The target is UPF0102 protein SAMN05421880_10498 from Pseudomonadota.

Target sequence: MKGSDAEHLAAQFLQRQHLILIEKNYRCRFGEIDLIMRDDTVLVFVEVRMRSNNSFGGAAASITTTKQGKLIRAARHYLIQLNVVPACRFDVVLLTGTHNPEIRWIKNAFGE

Starting minibinder sequence: NNKIGILYVKKDDSEYEIFNKLIEEGKRTFKVPPEDIQSLKFDLDEKYAVVTDFKGNEYPFKIIIQ

Modelled complex:
């Protein structure tokens, strides 16, 4: 599974869960956000992660403190341009490897 | 509950199409709303698929390749 395919598949999966896609690959000087979605009134910042196998279970759901900080700063940069700042959360979509494909959705993976 | 669903898959279905079919069959067979789905997985060699909800319930499927 290619990285760009993974983000596309994650977006489609979340859209089937009734989330609305706002933007892909938002970039600013503080970092990048893979997907920005809306779940009803809640703005959802999504990190898409890939791994080649499932041998350690949910270890890939862990996001380093450094990566979390970058995501939070990029999200704040996005929010500054909005007239009204909505409630928001950070989710992870984990895609597992080539032979036995899996999509796993982790809501509220870390806090702001 | 020991119910096992049936998922029909074509040889040329993409991963996207198989996941979409699995979402629909989870709703139809097990009444799992799409928004309750935490994970989806499938294995075309072993011919099984599983829907998992956010409560940890697993809903198994046998795959039939057409």
């Amino acid at each position: 599974m290619k990285g760009s395919d993974a983000e596309h598949l994650a977006a489609q999966f979340l859209q089937r869960q009734h989330l609305i896609l706002i933007e892909k690959n938002y970039r600013c000087r503080f970092g990048e956000i893979d997907l920005i979605m809306r779940d009803d009134t809640v703005l959802v910042f999504v990190e898409v992660r890939m791994r080649s196998n499932n041998s350690f279970g949910g270890a890939a759901a862990s996001i380093t403190t450094t990566k979390q900080g970058k995501l939070i700063r990029a999200a704040r940069h996005y929010l500054i341009q909005l007239n009204v700042v909505p409630a928001c959360r950070f989710d992870v979509v984990l895609l597992t490897g080539t032979h036995n494909p899996e999509i796993r959705w982790i809501k509220n993976a870390f806090g702001e | 509950n020991n119910k096992i669903g049936i998922l029909y898959v074509k040889k040329d279905d993409s991963e996207y199409e198989i996941f979409n079919k699995l979402i629909e069959e989870g709703k139809r067979t097990f009444k799992v709303p799409p928004e309750d789905i935490q994970s989806l997985k499938f294995d075309l060699d072993e011919k099984y698929a599983v829907v998992t909800d956010f409560k940890g319930n697993e809903y198994p499927f046998k795959i039939i390749i057409q």

All structures and outcomes here are computed predictions, with no experiment to confirm them.

## Round 1: P34W + L40W

The predicted effect of P34W + L40W is to weaken binding relative to the starting design. In a binder loop, P34 makes a backbone hydrogen bond to target Q17, while W34 finds no lasting partner. On binder strand 2, W40 keeps leucine's contact with target F13 and its backbone pairing with target I103. Elsewhere, binder N20 loses its hydrogen bond to target R16, and binder K27 brings a like charge near that arginine. Either mutation could be responsible, and the starting design remains the reference.

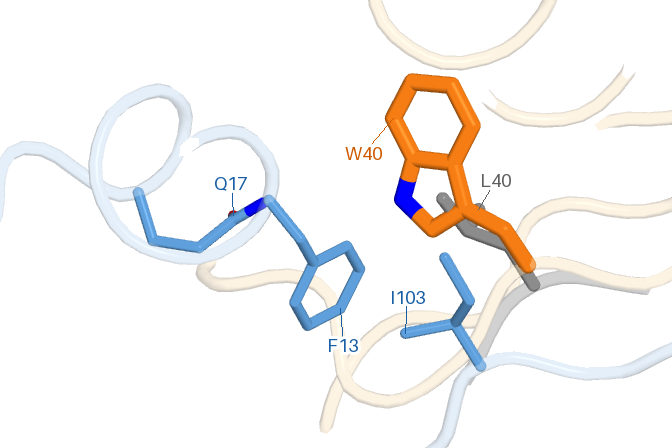
Binder L40W, with the old side chain in gray, the new one in orange, and target F13, Q17 and I103 in blue. Only one of the repeated predictions is pictured each time, with dashes for its possible hydrogen bonds; the discussion ignores those that don't recur across predictions.

## Round 2: Y16A

The computed binding call for Y16A is a gain. On binder helix 1, tyrosine lies against the target's helical residues L9 and Q12, which alanine only grazes. Less contact gives a better result, so the ring may be too bulky for the space between the helices. Y16A enters the reference.

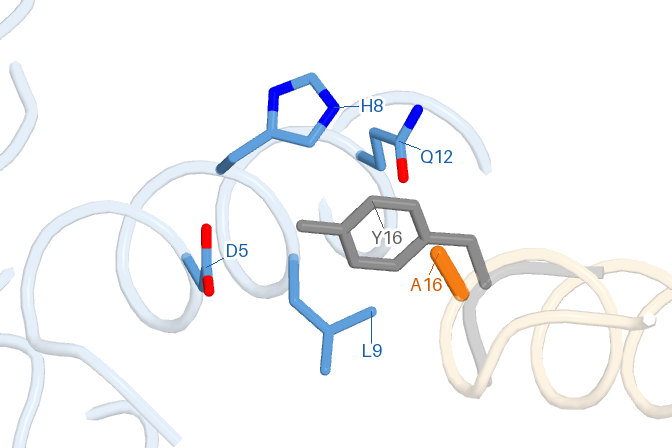
Binder Y16A opposite target D5, H8, L9 and Q12.

## Round 3: F54E

For F54E, the predicted verdict is a large loss. The binder's loop phenylalanine rests against target W105 and K107. Glutamate forms a salt bridge with that lysine but gives up the tryptophan, and binder P34 loses its backbone bond to target Q17. A charge pair appears to be a poor substitute for aromatic packing here. The reference keeps F54.

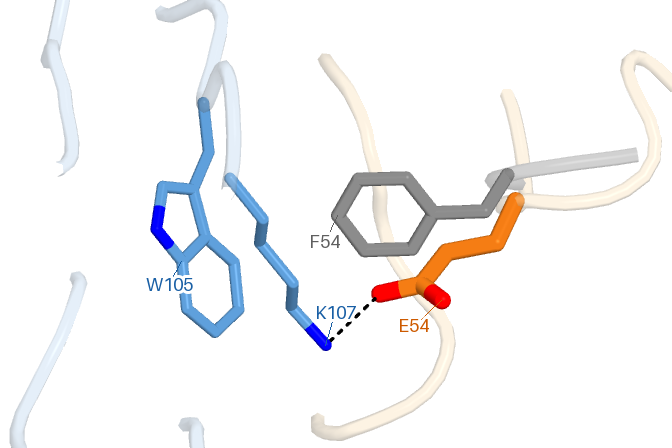
Binder F54E beside target W105 and K107.

## Round 4: K41Y

The model says K41Y greatly weakens the interface. In the reference, this strand 2 lysine lies against target E102, but the variant cannot be placed reliably on the target. Removing a positive charge beside a glutamate may matter, though there are no dependable new contacts to explain so large a drop. K41 stays.

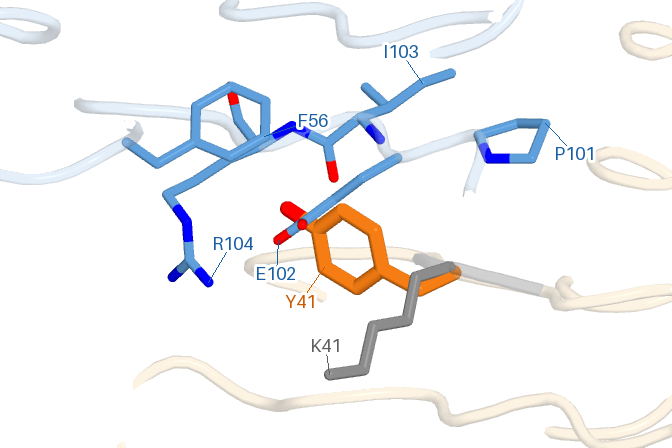
Binder K41Y, laid onto the reference pose, near target P101, E102, I103 and R104.

## Round 5: E24D + K31G

With E24D + K31G, the binder's predicted hold on the target tightens. On binder helix 1, the shorter aspartate preserves glutamate's salt bridge with target R16. Binder loop position 31 has no steady contact as either lysine or glycine. A less mobile salt bridge or an easier loop turn could help, but the contacts do not explain the gain. Both mutations enter the reference.

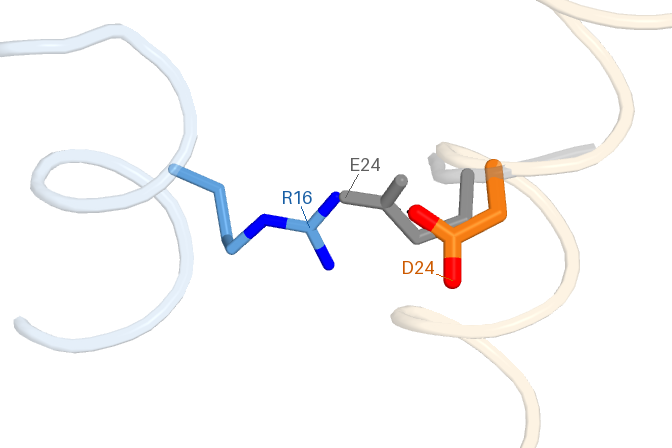
Binder E24D beside target R16.

## Round 6: E15D + L40R

What E15D + L40R does to modelled binding is weaken it sharply. Beforehand, binder E15 touches target P101, while binder L40 meets target F13 and pairs its backbone with target I103. Afterward, the binder's placement is uncertain. A charged arginine on that nonpolar patch is a plausible cause, although the shorter side chain at binder position 15 may contribute. Neither mutation is kept.

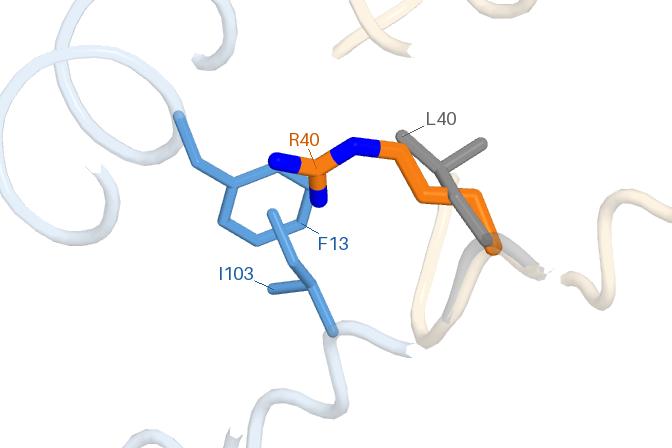
Binder L40R, superimposed on the reference pose, with target F13 and I103.

## Round 7: N20Q + E35L

The predicted binding call for N20Q + E35L is a large loss. Binder N20, on helix 1, hydrogen bonds to target R16. Binder loop residue E35 makes a backbone bond to target Q17, and both touches and hydrogen bonds to target H18. The variant yields no trustworthy arrangement to compare. Leucine's side chain cannot hydrogen bond and glutamine moves the amide outward, so either could upset these polar contacts. The reference stands.

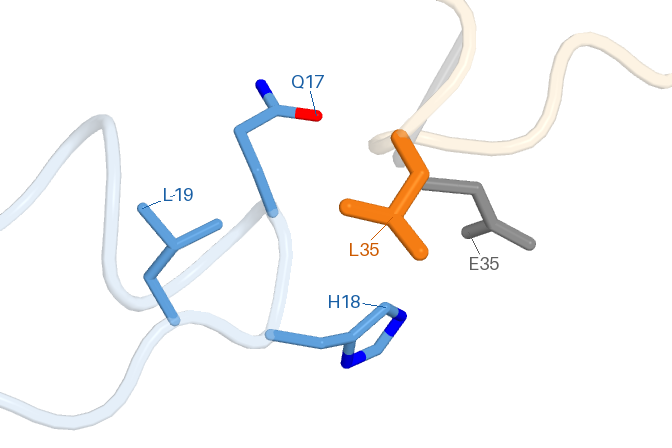
Binder E35L, overlaid on the reference pose, near target Q17, H18 and L19.

## Round 8: Y8F + E15V

For Y8F + E15V, the computed verdict is a gain. Binder position 8, on strand 1, has no regular target partner before or after. On helix 1, valine keeps glutamate's contact with target P101 and adds target L9, suggesting that this spot suits a nonpolar side chain, though the pair does not isolate it. Binder I37 gains a backbone bond to target Q17, binder F19 leaves target L9, and binder D43 trades its hydrogen bond to target N100 for packing. Both mutations are carried forward.

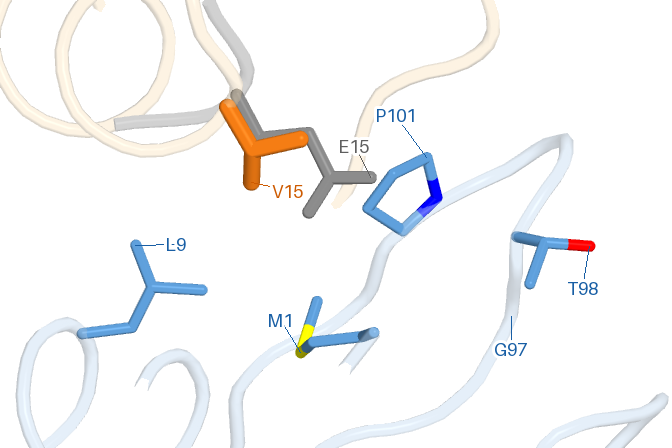
Binder E15V among target M1, L9, T98 and P101.

## Round 9: A16S + N20D

The model says A16S + N20D leaves the interface about as strong as before. Where binder A16 only brushes target L9 and Q12, serine hydrogen bonds to the glutamine. At binder position 20, the hydrogen bond to target R16 becomes a salt bridge. These polar contacts may only repay the cost of displacing water. The reference retains A16 and N20.

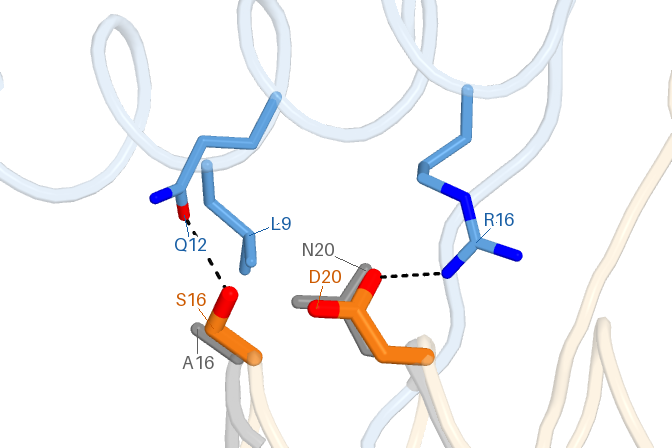
Binder A16S + N20D facing target L9, Q12 and R16.

## Round 10: F8P + D45E

With F8P + D45E, the binder's expected hold is essentially unchanged. Neither its strand position 8 nor its loop position 45 engages the target consistently in either form, which fits the outcome. Proline generally suits strands poorly, so this result should not be read as evidence that folding is unaffected. Neither mutation is adopted.

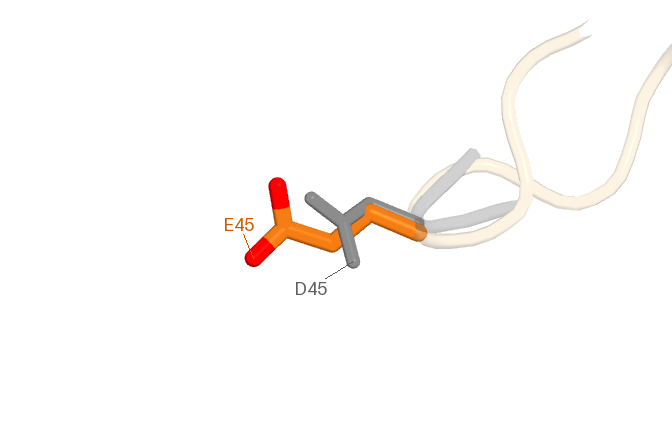
Binder D45E, with no target residue close enough to draw.

## Round 11: F19M

The predicted effect of F19M is weaker binding. From binder helix 1, phenylalanine reaches target P101, E102 and I103. Methionine keeps the last of these but otherwise meets the target helix at L9, Q12 and F13. Binder I37 and Q38 lose their hydrogen bonds to target Q17 and R104, respectively, and binder L40 loses its packing against target I103. The rigid ring may help seat the binder along the target strand. F19 stays.

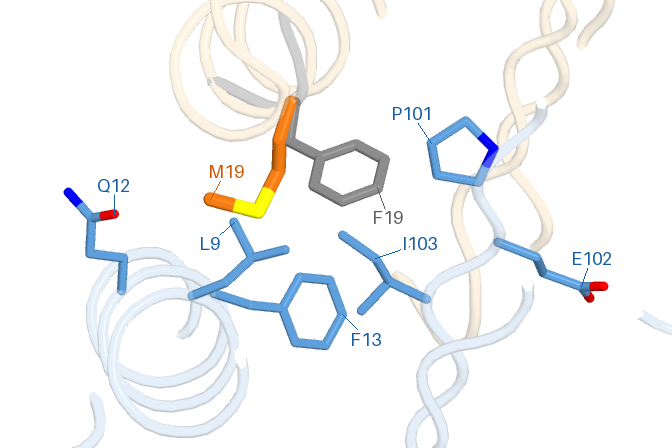
Binder F19M among target L9, Q12, F13, P101, E102 and I103.

## Round 12: L40P + F42A

The modelled binding call for L40P + F42A is a large loss. In the reference, binder L40 contacts target F13 and I103, binder F42 contacts target P101, and their backbones pair with that isoleucine and proline. The variant has no reliable bound position. Proline lacks the amide hydrogen used in strand pairing, making L40P a likely culprit, but F42A also removes packing surface. Both are set aside.

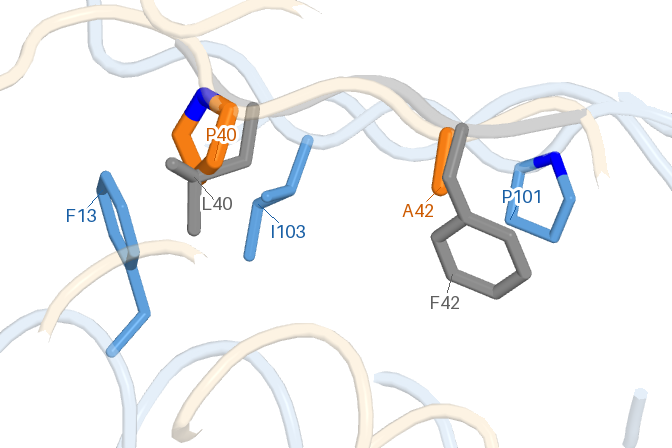
Binder L40P + F42A, laid onto the reference pose, with target F13, P101 and I103.

## Round 13: I37S + Q38L

For I37S + Q38L, the predicted verdict is a heavy loss. At binder loop position 37, serine keeps the backbone bond to target Q17 but loses isoleucine's contact with target F13. On binder strand 2, L38 still pairs with target W105 and now leans against it, while glutamine's bond to target R104 disappears. Binder F54 also comes away from target W105 and K107, perhaps displaced by the leucine. A new hydrogen bond from binder S39 to target E102 apparently cannot compensate. The reference is unchanged.

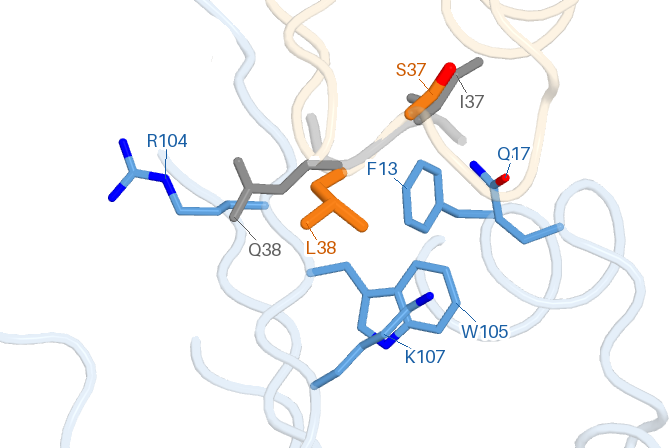
Binder I37S + Q38L with target F13, Q17, R104, W105 and K107.

## Round 14: D24Y + K41F

The model says D24Y + K41F weakens the interface. Binder Y24 gives up aspartate's salt bridge with target R16 and finds no steady replacement. Binder F41 keeps lysine's contact with target E102 and adds target N100. Either lost charge could matter. An aromatic ring can evidently be placed at binder position 41, so bulk alone is unlikely to explain the larger loss with K41Y. Neither mutation is kept.

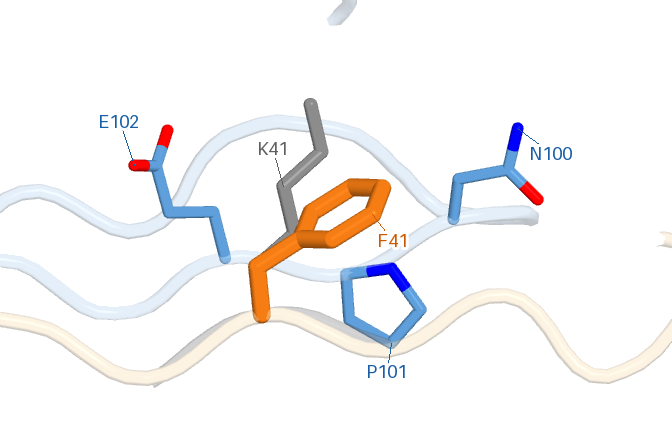
Binder K41F beside target N100, P101 and E102.

## Round 15: V15L

With V15L, the computed hold on the target stays about the same. Leucine preserves valine's contacts with target L9 and P101 and extends to target M1. The site seems to accept either aliphatic side chain without rewarding the extra reach. The reference keeps V15.

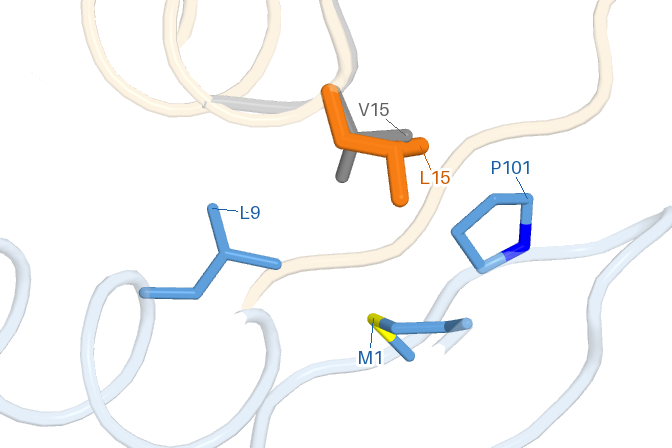
Binder V15L near target M1, L9 and P101.

## Round 16: N20Y + P34N

What N20Y + P34N does to predicted binding is weaken it. Binder Y20 replaces asparagine's hydrogen bond to target R16 with one to target Q12 and lies against both residues. Binder N34 bonds to the backbone of target R16, where proline only skims the surface. Meanwhile, binder V15 leaves target L9, and binder E35 and I37 lose their hydrogen bonds to target H18 and Q17. The new contacts may cost more useful ones nearby. The reference stands.

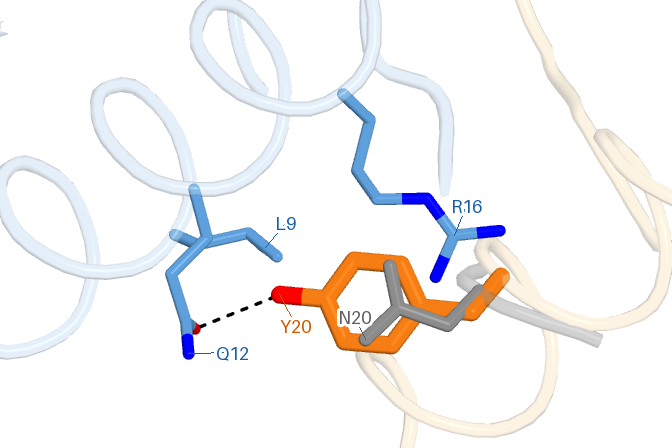
Binder N20Y opposite target L9, Q12 and R16.

## Round 17: F42V

The computed binding call for F42V is no appreciable change. Like phenylalanine, valine touches target P101 and pairs with its backbone, so the ring appears dispensable. Binder L44 picks up target H99 and N100, and binder F19 regains target L9. In exchange, binder Q38 loses its bond to target R104 and binder D43 leaves target N100. F42 remains in the reference.

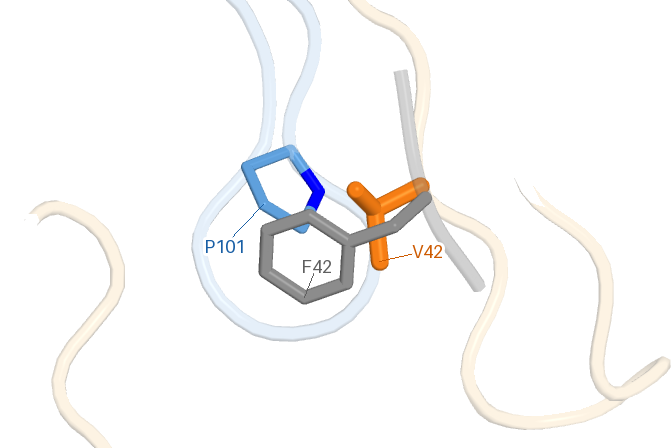
Binder F42V beside target P101.

## Round 18: L40E

For L40E, the predicted verdict is a loss. Glutamate retains leucine's contacts with target F13 and I103, including the backbone pairing, and adds a salt bridge to target R16. Binder Q38 also gains a hydrogen bond to the backbone of target W105. The likely cost is a charge placed against nonpolar side chains, which the added bonds do not repay. L40 stays.

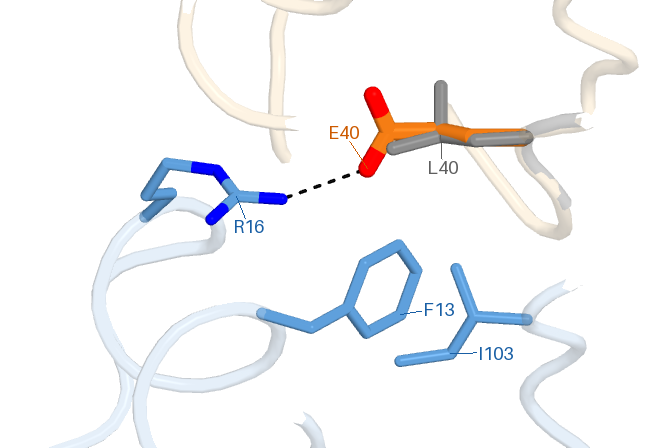
Binder L40E with target F13, R16 and I103.

## What the predictions favor

The best design of the series is the reference set in round 8. It carries Y8F + E15V + Y16A + E24D + K31G, ranks far above the start, and has a confidently predicted interface.

Final sequence: NNKIGILFVKKDDSVAEIFNKLIDEGKRTFGVPPEDIQSLKFDLDEKYAVVTDFKGNEYPFKIIIQ

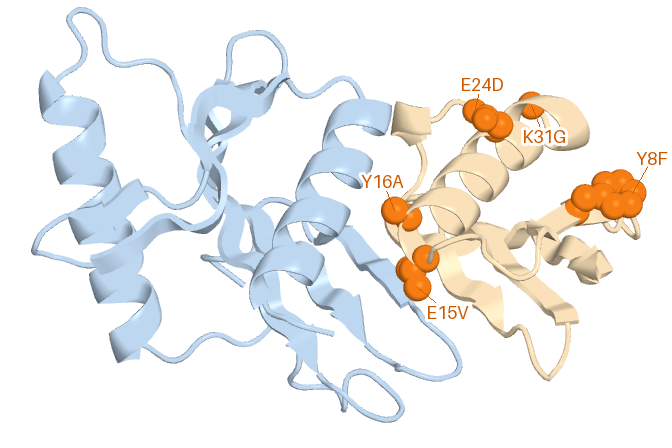
The final complex, with the target in pale blue, the binder in pale orange, and side chains that differ from the start as orange spheres.

The predictions favor a binder strand whose backbone, at Q38, L40 and F42, pairs with target W105, I103 and P101. Nonpolar side chains surround this pairing: binder I37 and L40 cover target F13, binder F19 spans target P101 to I103, and binder F54 meets target W105 and K107. Single mutations support phenylalanine at binder positions 19 and 54, leucine at 40, and lysine at 41 beside target E102. Binder position 42 also accepts valine.

On binder helix 1, the favored pattern is valine or leucine at 15, a small residue at 16, and polar partners for target R16: asparagine or possibly aspartate at 20, and an acid at 24. Binder E35 and Q38 add hydrogen bonds to target H18 and R104. The evidence for these polar positions comes only from paired mutations.

The predictions argue against a bulky ring at binder position 16, methionine at 19, tyrosine at 41, and glutamate at 40 or 54. Tryptophan, arginine and proline at binder position 40 also appear in losing pairs. A new salt bridge is not favored when it comes at the price of a well-placed hydrophobic side chain.